# Designing a minibinder against an FMN-binding flavin reductase domain

The starting design is a helical minibinder of 66 residues, modelled with its first two helices against an FMN-binding flavin reductase domain protein from Actinomycetes.

Target sequence: MPTSTSPSGHAPAVRREASDGEAYRRAMGRFPTGVAILTQGCGPLTRAVTVNSVTSVSLDPQLLSVCLGEDSTVLEPLLRAGHFTVNLLSSAQRESCARFAGRSRPTGADAHEELGGSRGDNGCLVVEGALAALECRVDGTVRAGDHVIVLGRVETLHHGPAEAEPLVFYGGGYRWLAPPAPGPR

Starting design: SKHQTLDDIRYGINTLREMFRNGWISKEEMEKLVKEFFKVIKKSDWPEKDKEELRKKLYEILKEAQ

Folding the sequences together gives this model.
């Protein structure tokens, strides 16, 4: 229930706040997203990072975008190889999501072993148990502040278990979808 | 599965060689990755013949850097 501040009978206005890093993150945290692990390479060459910036861009050609920090260790290998895979995470993969979001995230064979799965057609790991996986070729990039927007052309789709539910990111934390609301009585 | 397959490791070693030949990684970076491949081979339960094939390929990459 909203907290009322005794105005003249109207709902309180939306409060203004100066834009800074903390305020920006707080505001953006009000927008729920799915989460994914982006993979490049496999085995000892594996690099992986958690992202929540995946967007469908085009249906024809099939394009998605993802944003990577300019200092991300995945970025250089991804650009040089020209391929990557986006692994959409299921609700069962919260631990992996958190594990690969941090700066001390595993790399190489350890990352492959922790994530599980197999080498995709493009040489990049398809994470075991993912909701879906999209093998991409790099179609273009845009430098944007402290990030790079990577445009990916989807070449191969992998579908996870039909009953799998998504992992949701909201308010700086991980959430699950609630069961559907009961129908009208 | 959690474990890398023999074919995956073969693929990865070939990729590592190409990365080094193309100048995408330094000699130091290549040597670090070679050590990681040796570790995976050591931990595997693959037949010794296959392990020897993979080790030979890794030594060839190291020799190319001399």
């Amino acid at each position: 229930m909203p907290t009322s501040t005794s105005p003249s009978g109207h709902a309180p206005a939306v409060r203004r706040e100066a834009s800074d890093g903390e305020a920006y993150r707080r505001a953006m945290g009000r927008f729920p997203t799915g989460v994914a692990i982006l993979t490049q390479g496999c085995g000892p060459l594996t690099r992986a990072v958690t992202v929540n910036s995946v967007t469908s861009v085009s249906l024809d050609p099939q394009l998605l975008s993802v944003c990577l920090g300019e200092d991300s260790t995945v970025l250089e290998p991804l650009l040089r190889a020209g391929h990557f895979t986006v692994n959409l995470l299921s609700s069962a993969q919260r631990e992996s999501c958190a594990r690969f979001a941090g700066r001390s995230r595993p790399t190489g064979a350890d990352a492959h072993e922790e994530l599980g799965g197999s080498r995709g057609d493009n040489g990049c790991l398809v994470v075991e148990g993912a909701l879906a996986a999209l093998e991409c070729r790099v179609d273009g990039t845009v430098r944007a502040g402290d990030h790079v927007i990577v445009l990916g052309r989807v070449e191969t789709l992998h579908h996870g278990p039909a009953e799998a539910e998504p992992l949701v990111f909201y308010g700086g934390g991980y959430r699950w979808l609630a069961p559907p609301a009961p129908g009208p009585r | 599965s959690k474990h890398q397959t023999l074919d995956d490791i073969r693929y990865g070693i070939n990729t590592l060689r190409e990365m080094f030949r193309n100048g995408w990684i330094s000699k130091e970076e290549m040597e670090k990755l070679v050590k990681e491949f040796f570790k995976v081979i050591k931990k595997s339960d693959w037949p010794e013949k296959d392990k020897e094939e993979l080790r030979k390929k890794l030594y060839e990459i190291l020799k190319e850097a001399q």

The binder's Ile9, Thr15, Met19, Leu33 and Phe37 gather around the target's Pro44–Leu45 loop. Binder residues Asp7 and Asp8 form salt bridges with the target's Arg119, while Tyr11 rests against Arg119 and Gly123. In the binder's loops, Gln4 meets the target's Gly43 and His112, and Trp24 meets its Arg80.

Every structure and change in binding here is computed, and none is confirmed by measurement. Edits are made to the binder, and each trial builds on and is compared with the best design so far.

## Trial 1: Tyr11Ser

Problem: Would Tyr11Ser strengthen how the binder grips the target?

Solution: No, the predicted grip is far weaker. Tyr11, in the first helix, lies against the target's Arg119 and Gly123, whereas the serine variant has no reliable placement. A broad ring can cover both an arginine side chain and the backbone at a glycine, and serine is probably too small for this.

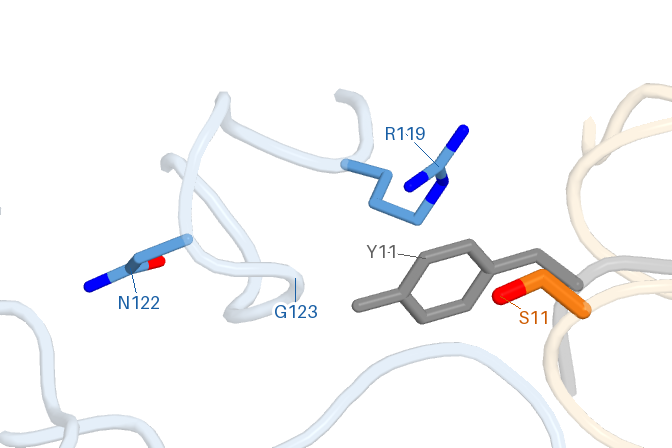
Tyr11Ser beside the target's Arg119, Asn122 and Gly123, with the old side chain gray, the new one orange and target residues blue. Each close-up shows one of several predicted models, with close polar atoms joined by dashes; the discussion ignores those that don't recur across predictions.

## Trial 2: Lys2Ser/Phe37Asp

Problem: Will the target be bound less tightly after Lys2Ser/Phe37Asp?

Solution: Yes, far less tightly in the prediction, which finds no dependable binding position. Lys2 only grazes the target's His112 and Glu113, but Phe37, in the second helix, covers Pro44 and Leu45. Putting a charge on that nonpolar patch is the likelier cause, though the edits are not separated.

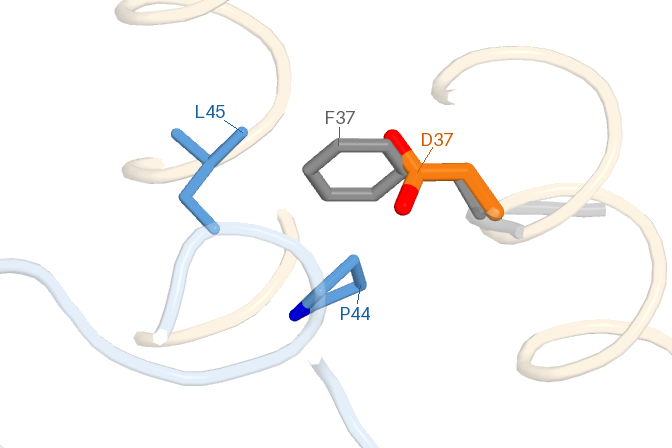
Phe37Asp, overlaid on the earlier design's pose, beside the target's Pro44 and Leu45.

## Trial 3: Gln4Phe/Val40Ile

Problem: Is the Gln4Phe/Val40Ile variant a stronger binder?

Solution: Yes, it is predicted to be stronger, and both edits are kept. Phe4 retains glutamine's contacts with the target's Gly43 and His112 and adds Ala109 and Glu113. In the second helix, Ile40 settles against the target's Pro44, which valine only brushes. Both plausibly bury more nonpolar surface, so neither takes sole credit.

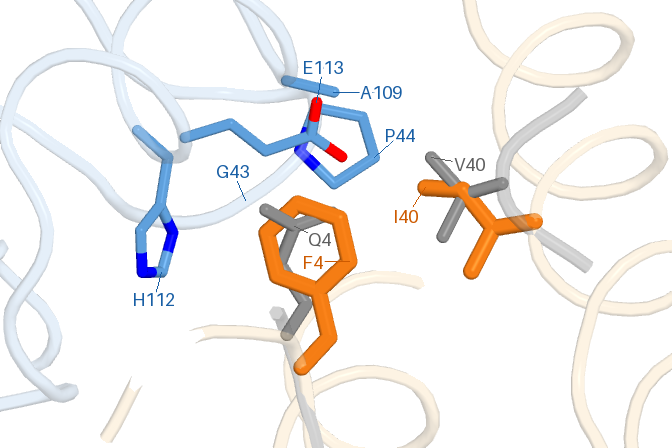
Gln4Phe/Val40Ile with the target's Gly43, Pro44, Ala109, His112 and Glu113.

## Trial 4: Trp24Ile

Problem: Is the effect of Trp24Ile on affinity positive, negative, or null?

Solution: Negative, as computed. Ile24 still touches the target's Arg80, but tryptophan's hydrogen bond to that residue's backbone disappears, as expected for a side chain with no donor. Elsewhere, the binder's Phe4 loses contact with the target's Glu113.

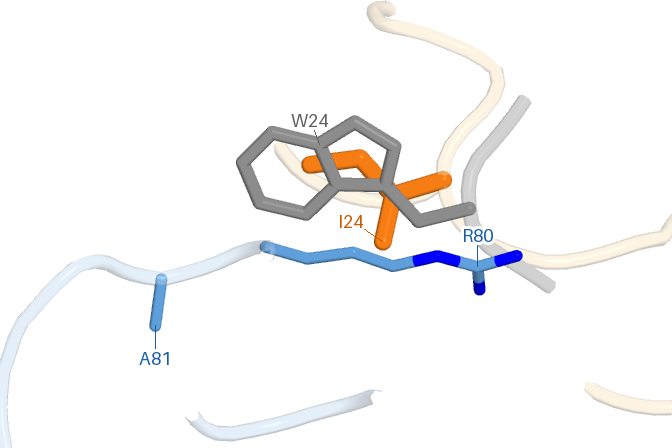
Trp24Ile beside the target's Arg80 and Ala81.

## Trial 5: Asp8Trp/Tyr11Gln/Met19Trp/Phe37Thr

Problem: Would Asp8Trp/Tyr11Gln/Met19Trp/Phe37Thr strengthen the binder's hold?

Solution: No, the modelled hold is far weaker and the binder's position uncertain. The edits remove Asp8's salt bridge and Tyr11's ring from the target's Arg119, and replace Met19 and Phe37 at its Leu45. Losing Tyr11 is costly by itself in trial 1, but here the blame cannot be divided.

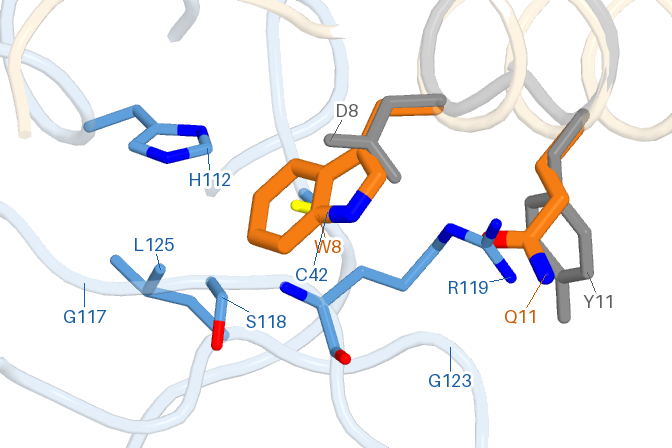
Asp8Trp/Tyr11Gln, overlaid on the earlier design's pose, near the target's His112, Ser118, Arg119 and Gly123.

## Trial 6: Phe4Glu/Leu16Lys/Phe37His/Ile40Leu

Problem: Will the target be held less tightly after Phe4Glu/Leu16Lys/Phe37His/Ile40Leu?

Solution: Yes, predicted binding falls sharply, and no trustworthy complex emerges. Glu4 would bring negative charge near the target's Glu113. Lys16, replacing a first-helix leucine that skims the target's Leu45, and His37 would add polarity beside that loop. Ile40Leu reshapes a contact with Pro44. Any of these may contribute.

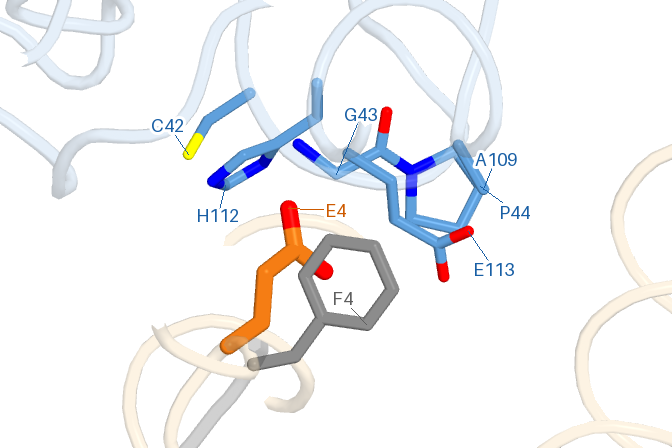
Phe4Glu, overlaid on the earlier design's pose, among the target's Gly43, Ala109, His112 and Glu113.

## Trial 7: Ile9Met/Ile25Thr/Leu33Phe/Phe37Gln

Problem: Is the Ile9Met/Ile25Thr/Leu33Phe/Phe37Gln variant a stronger binder?

Solution: No, it is predicted to be far weaker, with no settled placement. In the best design so far, Ile9 and Ile25 only brush the target's Pro44 and Arg80, respectively, while Leu33 and Phe37 press against its Leu45. Disturbing that second-helix pair seems the likelier explanation, although no edit is isolated.

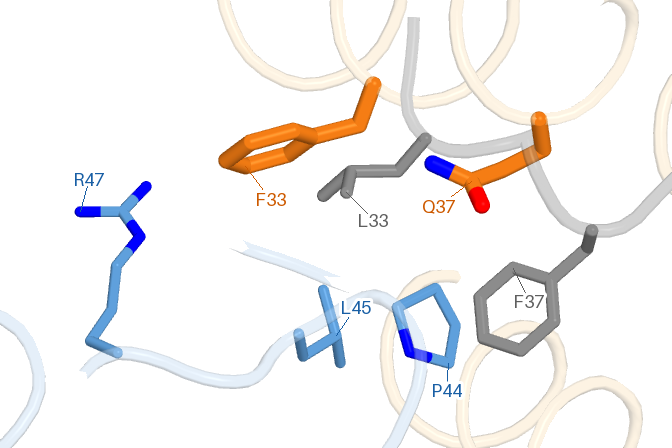
Leu33Phe/Phe37Gln near the target's Pro44, Leu45 and Arg47.

## Trial 8: Phe4Tyr/Gly12Val/Leu16Glu/Leu33Phe

Problem: Is the effect of Phe4Tyr/Gly12Val/Leu16Glu/Leu33Phe on affinity positive, negative, or null?

Solution: Strongly negative in the prediction, which cannot place the binder reliably. Gly12 and Leu16 lightly touch the target's Leu45, and Leu33 sits against it, so added bulk and charge could disrupt the fit there. Tyr4 adds a hydroxyl to the ring by the target's His112, but its own effect is unknown.

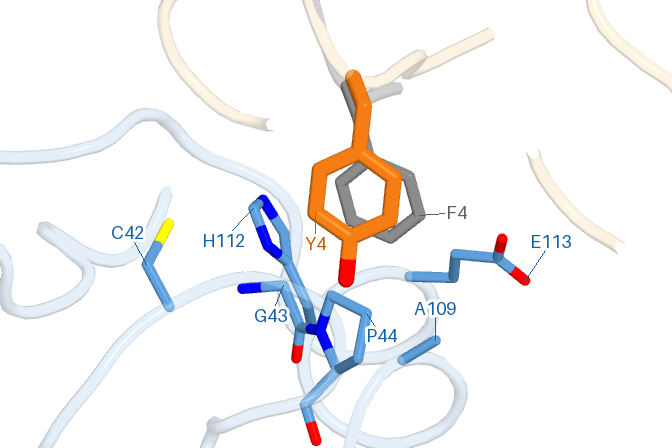
Phe4Tyr, overlaid on the earlier design's pose, among the target's Gly43, Ala109, His112 and Glu113.

## Trial 9: Asp8Ala/Leu33Lys

Problem: Would Asp8Ala/Leu33Lys tighten the binder's grip?

Solution: No, the computed grip is much looser, and the arrangement of the complex is in doubt. Ala8 cannot form aspartate's salt bridge with the target's Arg119, and Lys33 puts a charge where leucine meets the target's Leu45. Either change could be responsible.

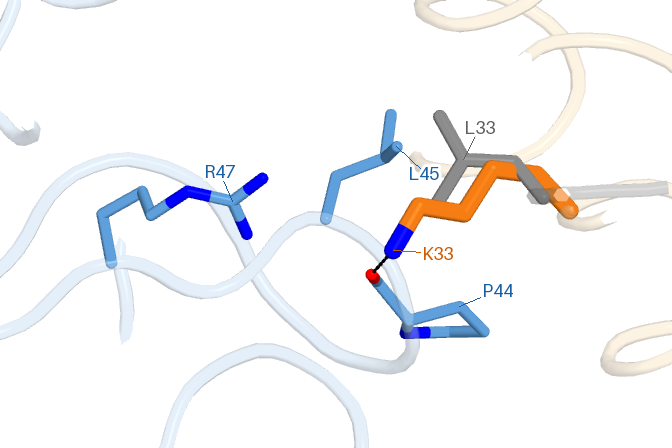
Leu33Lys near the target's Pro44, Leu45 and Arg47.

## Trial 10: Thr15Trp

Problem: Will the target be bound less tightly after Thr15Trp?

Solution: Yes, less tightly, according to the prediction. From the first helix, Trp15 keeps threonine's contact with the target's Leu45 and also reaches Ala81. The contacts alone do not explain the loss, though the large ring may fit awkwardly.

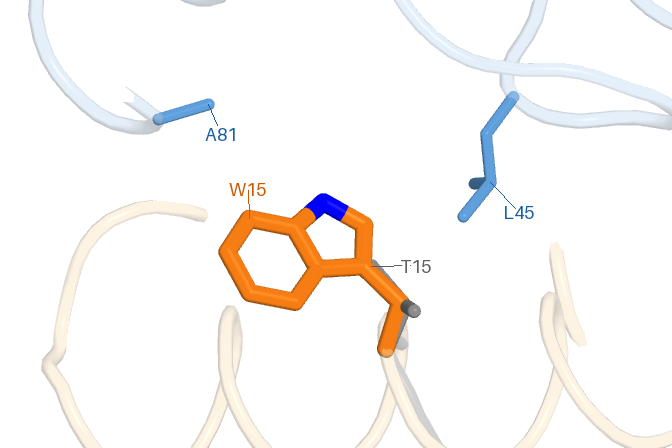
Thr15Trp beside the target's Leu45 and Ala81.

## Trial 11: Glu36Ser

Problem: Is the Glu36Ser variant a stronger binder?

Solution: Yes, it is expected to be stronger, and the edit is kept. Glu36, in the second helix, only skims the target's Pro44, whereas serine sits against it. Elsewhere, the binder's His3 gains contact with the target's Glu113. A small, uncharged side chain probably lets the helix approach the proline more comfortably.

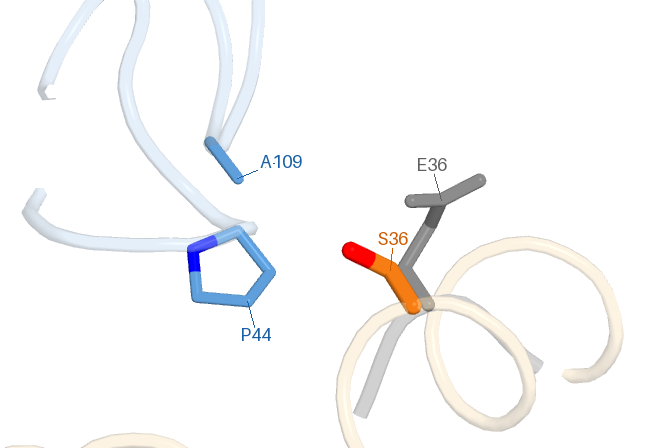
Glu36Ser near the target's Pro44 and Ala109.

## Trial 12: Thr5Lys/Met19Gln/Val34Ala/Ala65Gly

Problem: Is the effect of Thr5Lys/Met19Gln/Val34Ala/Ala65Gly on affinity positive, negative, or null?

Solution: Positive, as modelled, and all four edits carry forward. Lys5, in the opening loop, makes a faint new contact with the target's Ser118, while Gln19 touches its Leu45 less than methionine does. Positions 34 and 65, in the second and third helices, have no lasting contact with the target before or after. These contacts do not account for the gain.

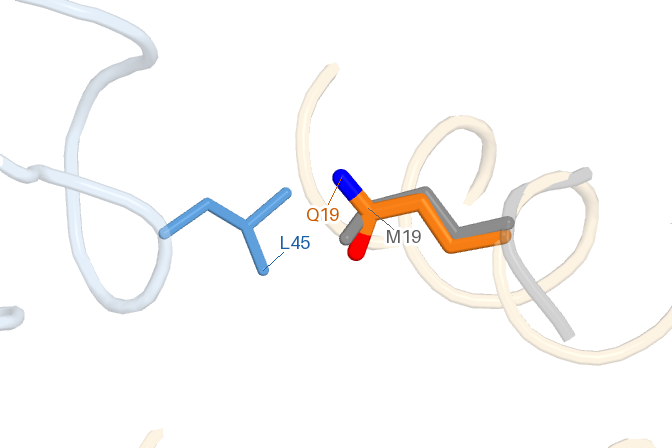
Met19Gln beside the target's Leu45.

## Trial 13: Lys5Phe

Problem: Would Lys5Phe strengthen how the binder grips the target?

Solution: No, it weakens the predicted grip. Phe5 makes fuller contact with the target's Ser118 than lysine does, so lost contact is not the explanation. A nonpolar ring may simply be a poor match for this polar spot.

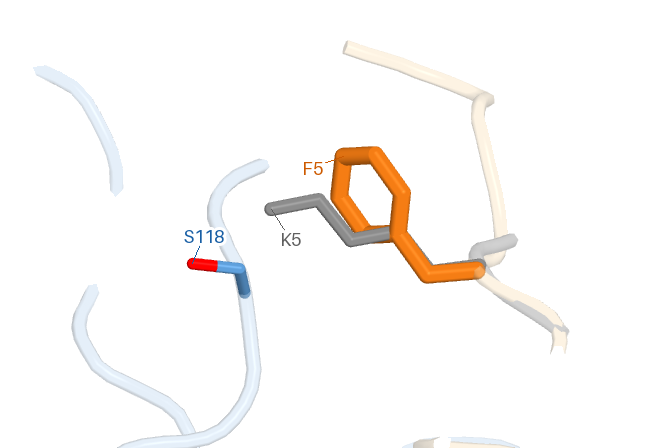
Lys5Phe beside the target's Ser118.

## Trial 14: Phe37Ile

Problem: Will the target be bound less tightly after Phe37Ile?

Solution: Yes, far less tightly in the model. Phe37 spans the target's Pro44 and Leu45, but isoleucine reaches only Pro44, and the binder's Ser36 loses its contact with that proline. Being nonpolar is apparently not enough, and the phenyl ring's size and shape seem to matter. This fits the poor predictions for every other variant that replaces Phe37.

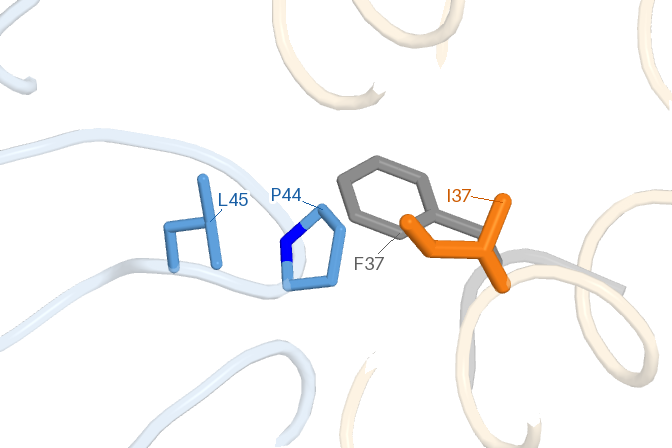
Phe37Ile beside the target's Pro44 and Leu45.

## Trial 15: Phe4Asn/Gln19Met

Problem: Is the Phe4Asn/Gln19Met variant a stronger binder?

Solution: No, it is predicted to be far weaker. Met19 regains close contact with the target's Leu45, but Asn4 keeps none of phenylalanine's contacts with Gly43, Ala109, His112 and Glu113. Losing the ring is the likelier cause, although the two edits are not tested separately.

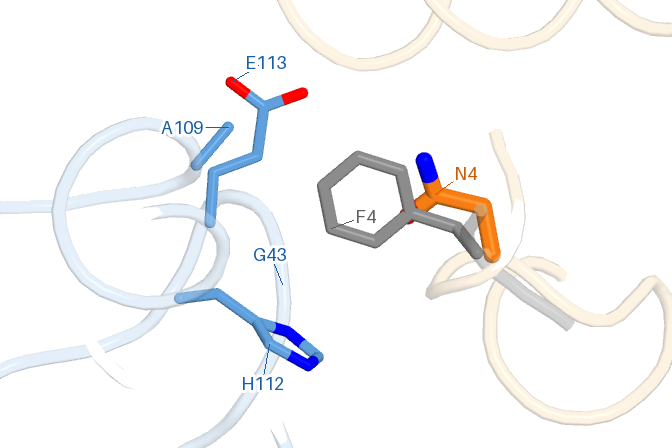
Phe4Asn near the target's Gly43, Ala109, His112 and Glu113.

## The final design

The best design overall comes from trial 12 and carries Gln4Phe/Thr5Lys/Met19Gln/Val34Ala/Glu36Ser/Val40Ile/Ala65Gly. It is predicted to bind far better than the start, with a confidently modelled interface.

Final design: SKHFKLDDIRYGINTLREQFRNGWISKEEMEKLAKSFFKIIKKSDWPEKDKEELRKKLYEILKEGQ

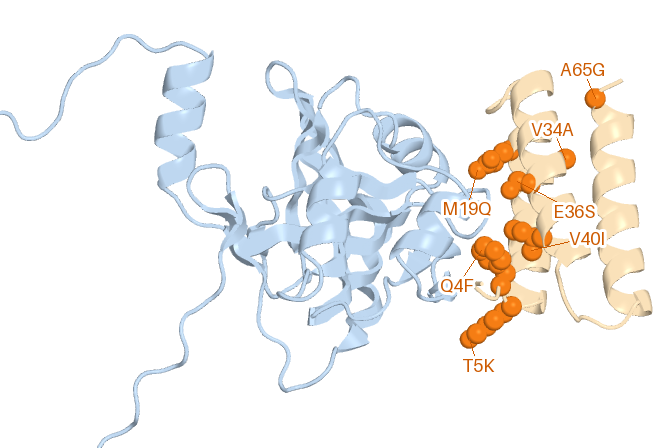
The final complex, with the target pale blue, the binder pale orange and side chains that differ from the start as orange spheres.

## What this target wants from a binder

The predictions favor a close, largely nonpolar fit around the target's Pro44 and Leu45. On the binder, that means phenylalanine at 37, a modest side chain such as threonine at 15 and a small, uncharged serine at 36. Leu33 and Ile40 complete this surface, though neither is tested alone.

Around that center, the predictions favor aromatic side chains: Tyr11 against the target's Arg119 and Gly123, Trp24 with its hydrogen bond to the backbone of Arg80, and Phe4 against Gly43, Ala109, His112 and Glu113. The binder's Asp8 supplies a negative partner for Arg119. Support for Phe4 and Asp8 comes only from combined edits.

The predictions argue against trading these rings for smaller side chains and, less certainly, against adding charge beside the target's Leu45. They also disfavor tryptophan at binder position 15 and phenylalanine at 5, where touching more of the target comes with weaker predicted binding.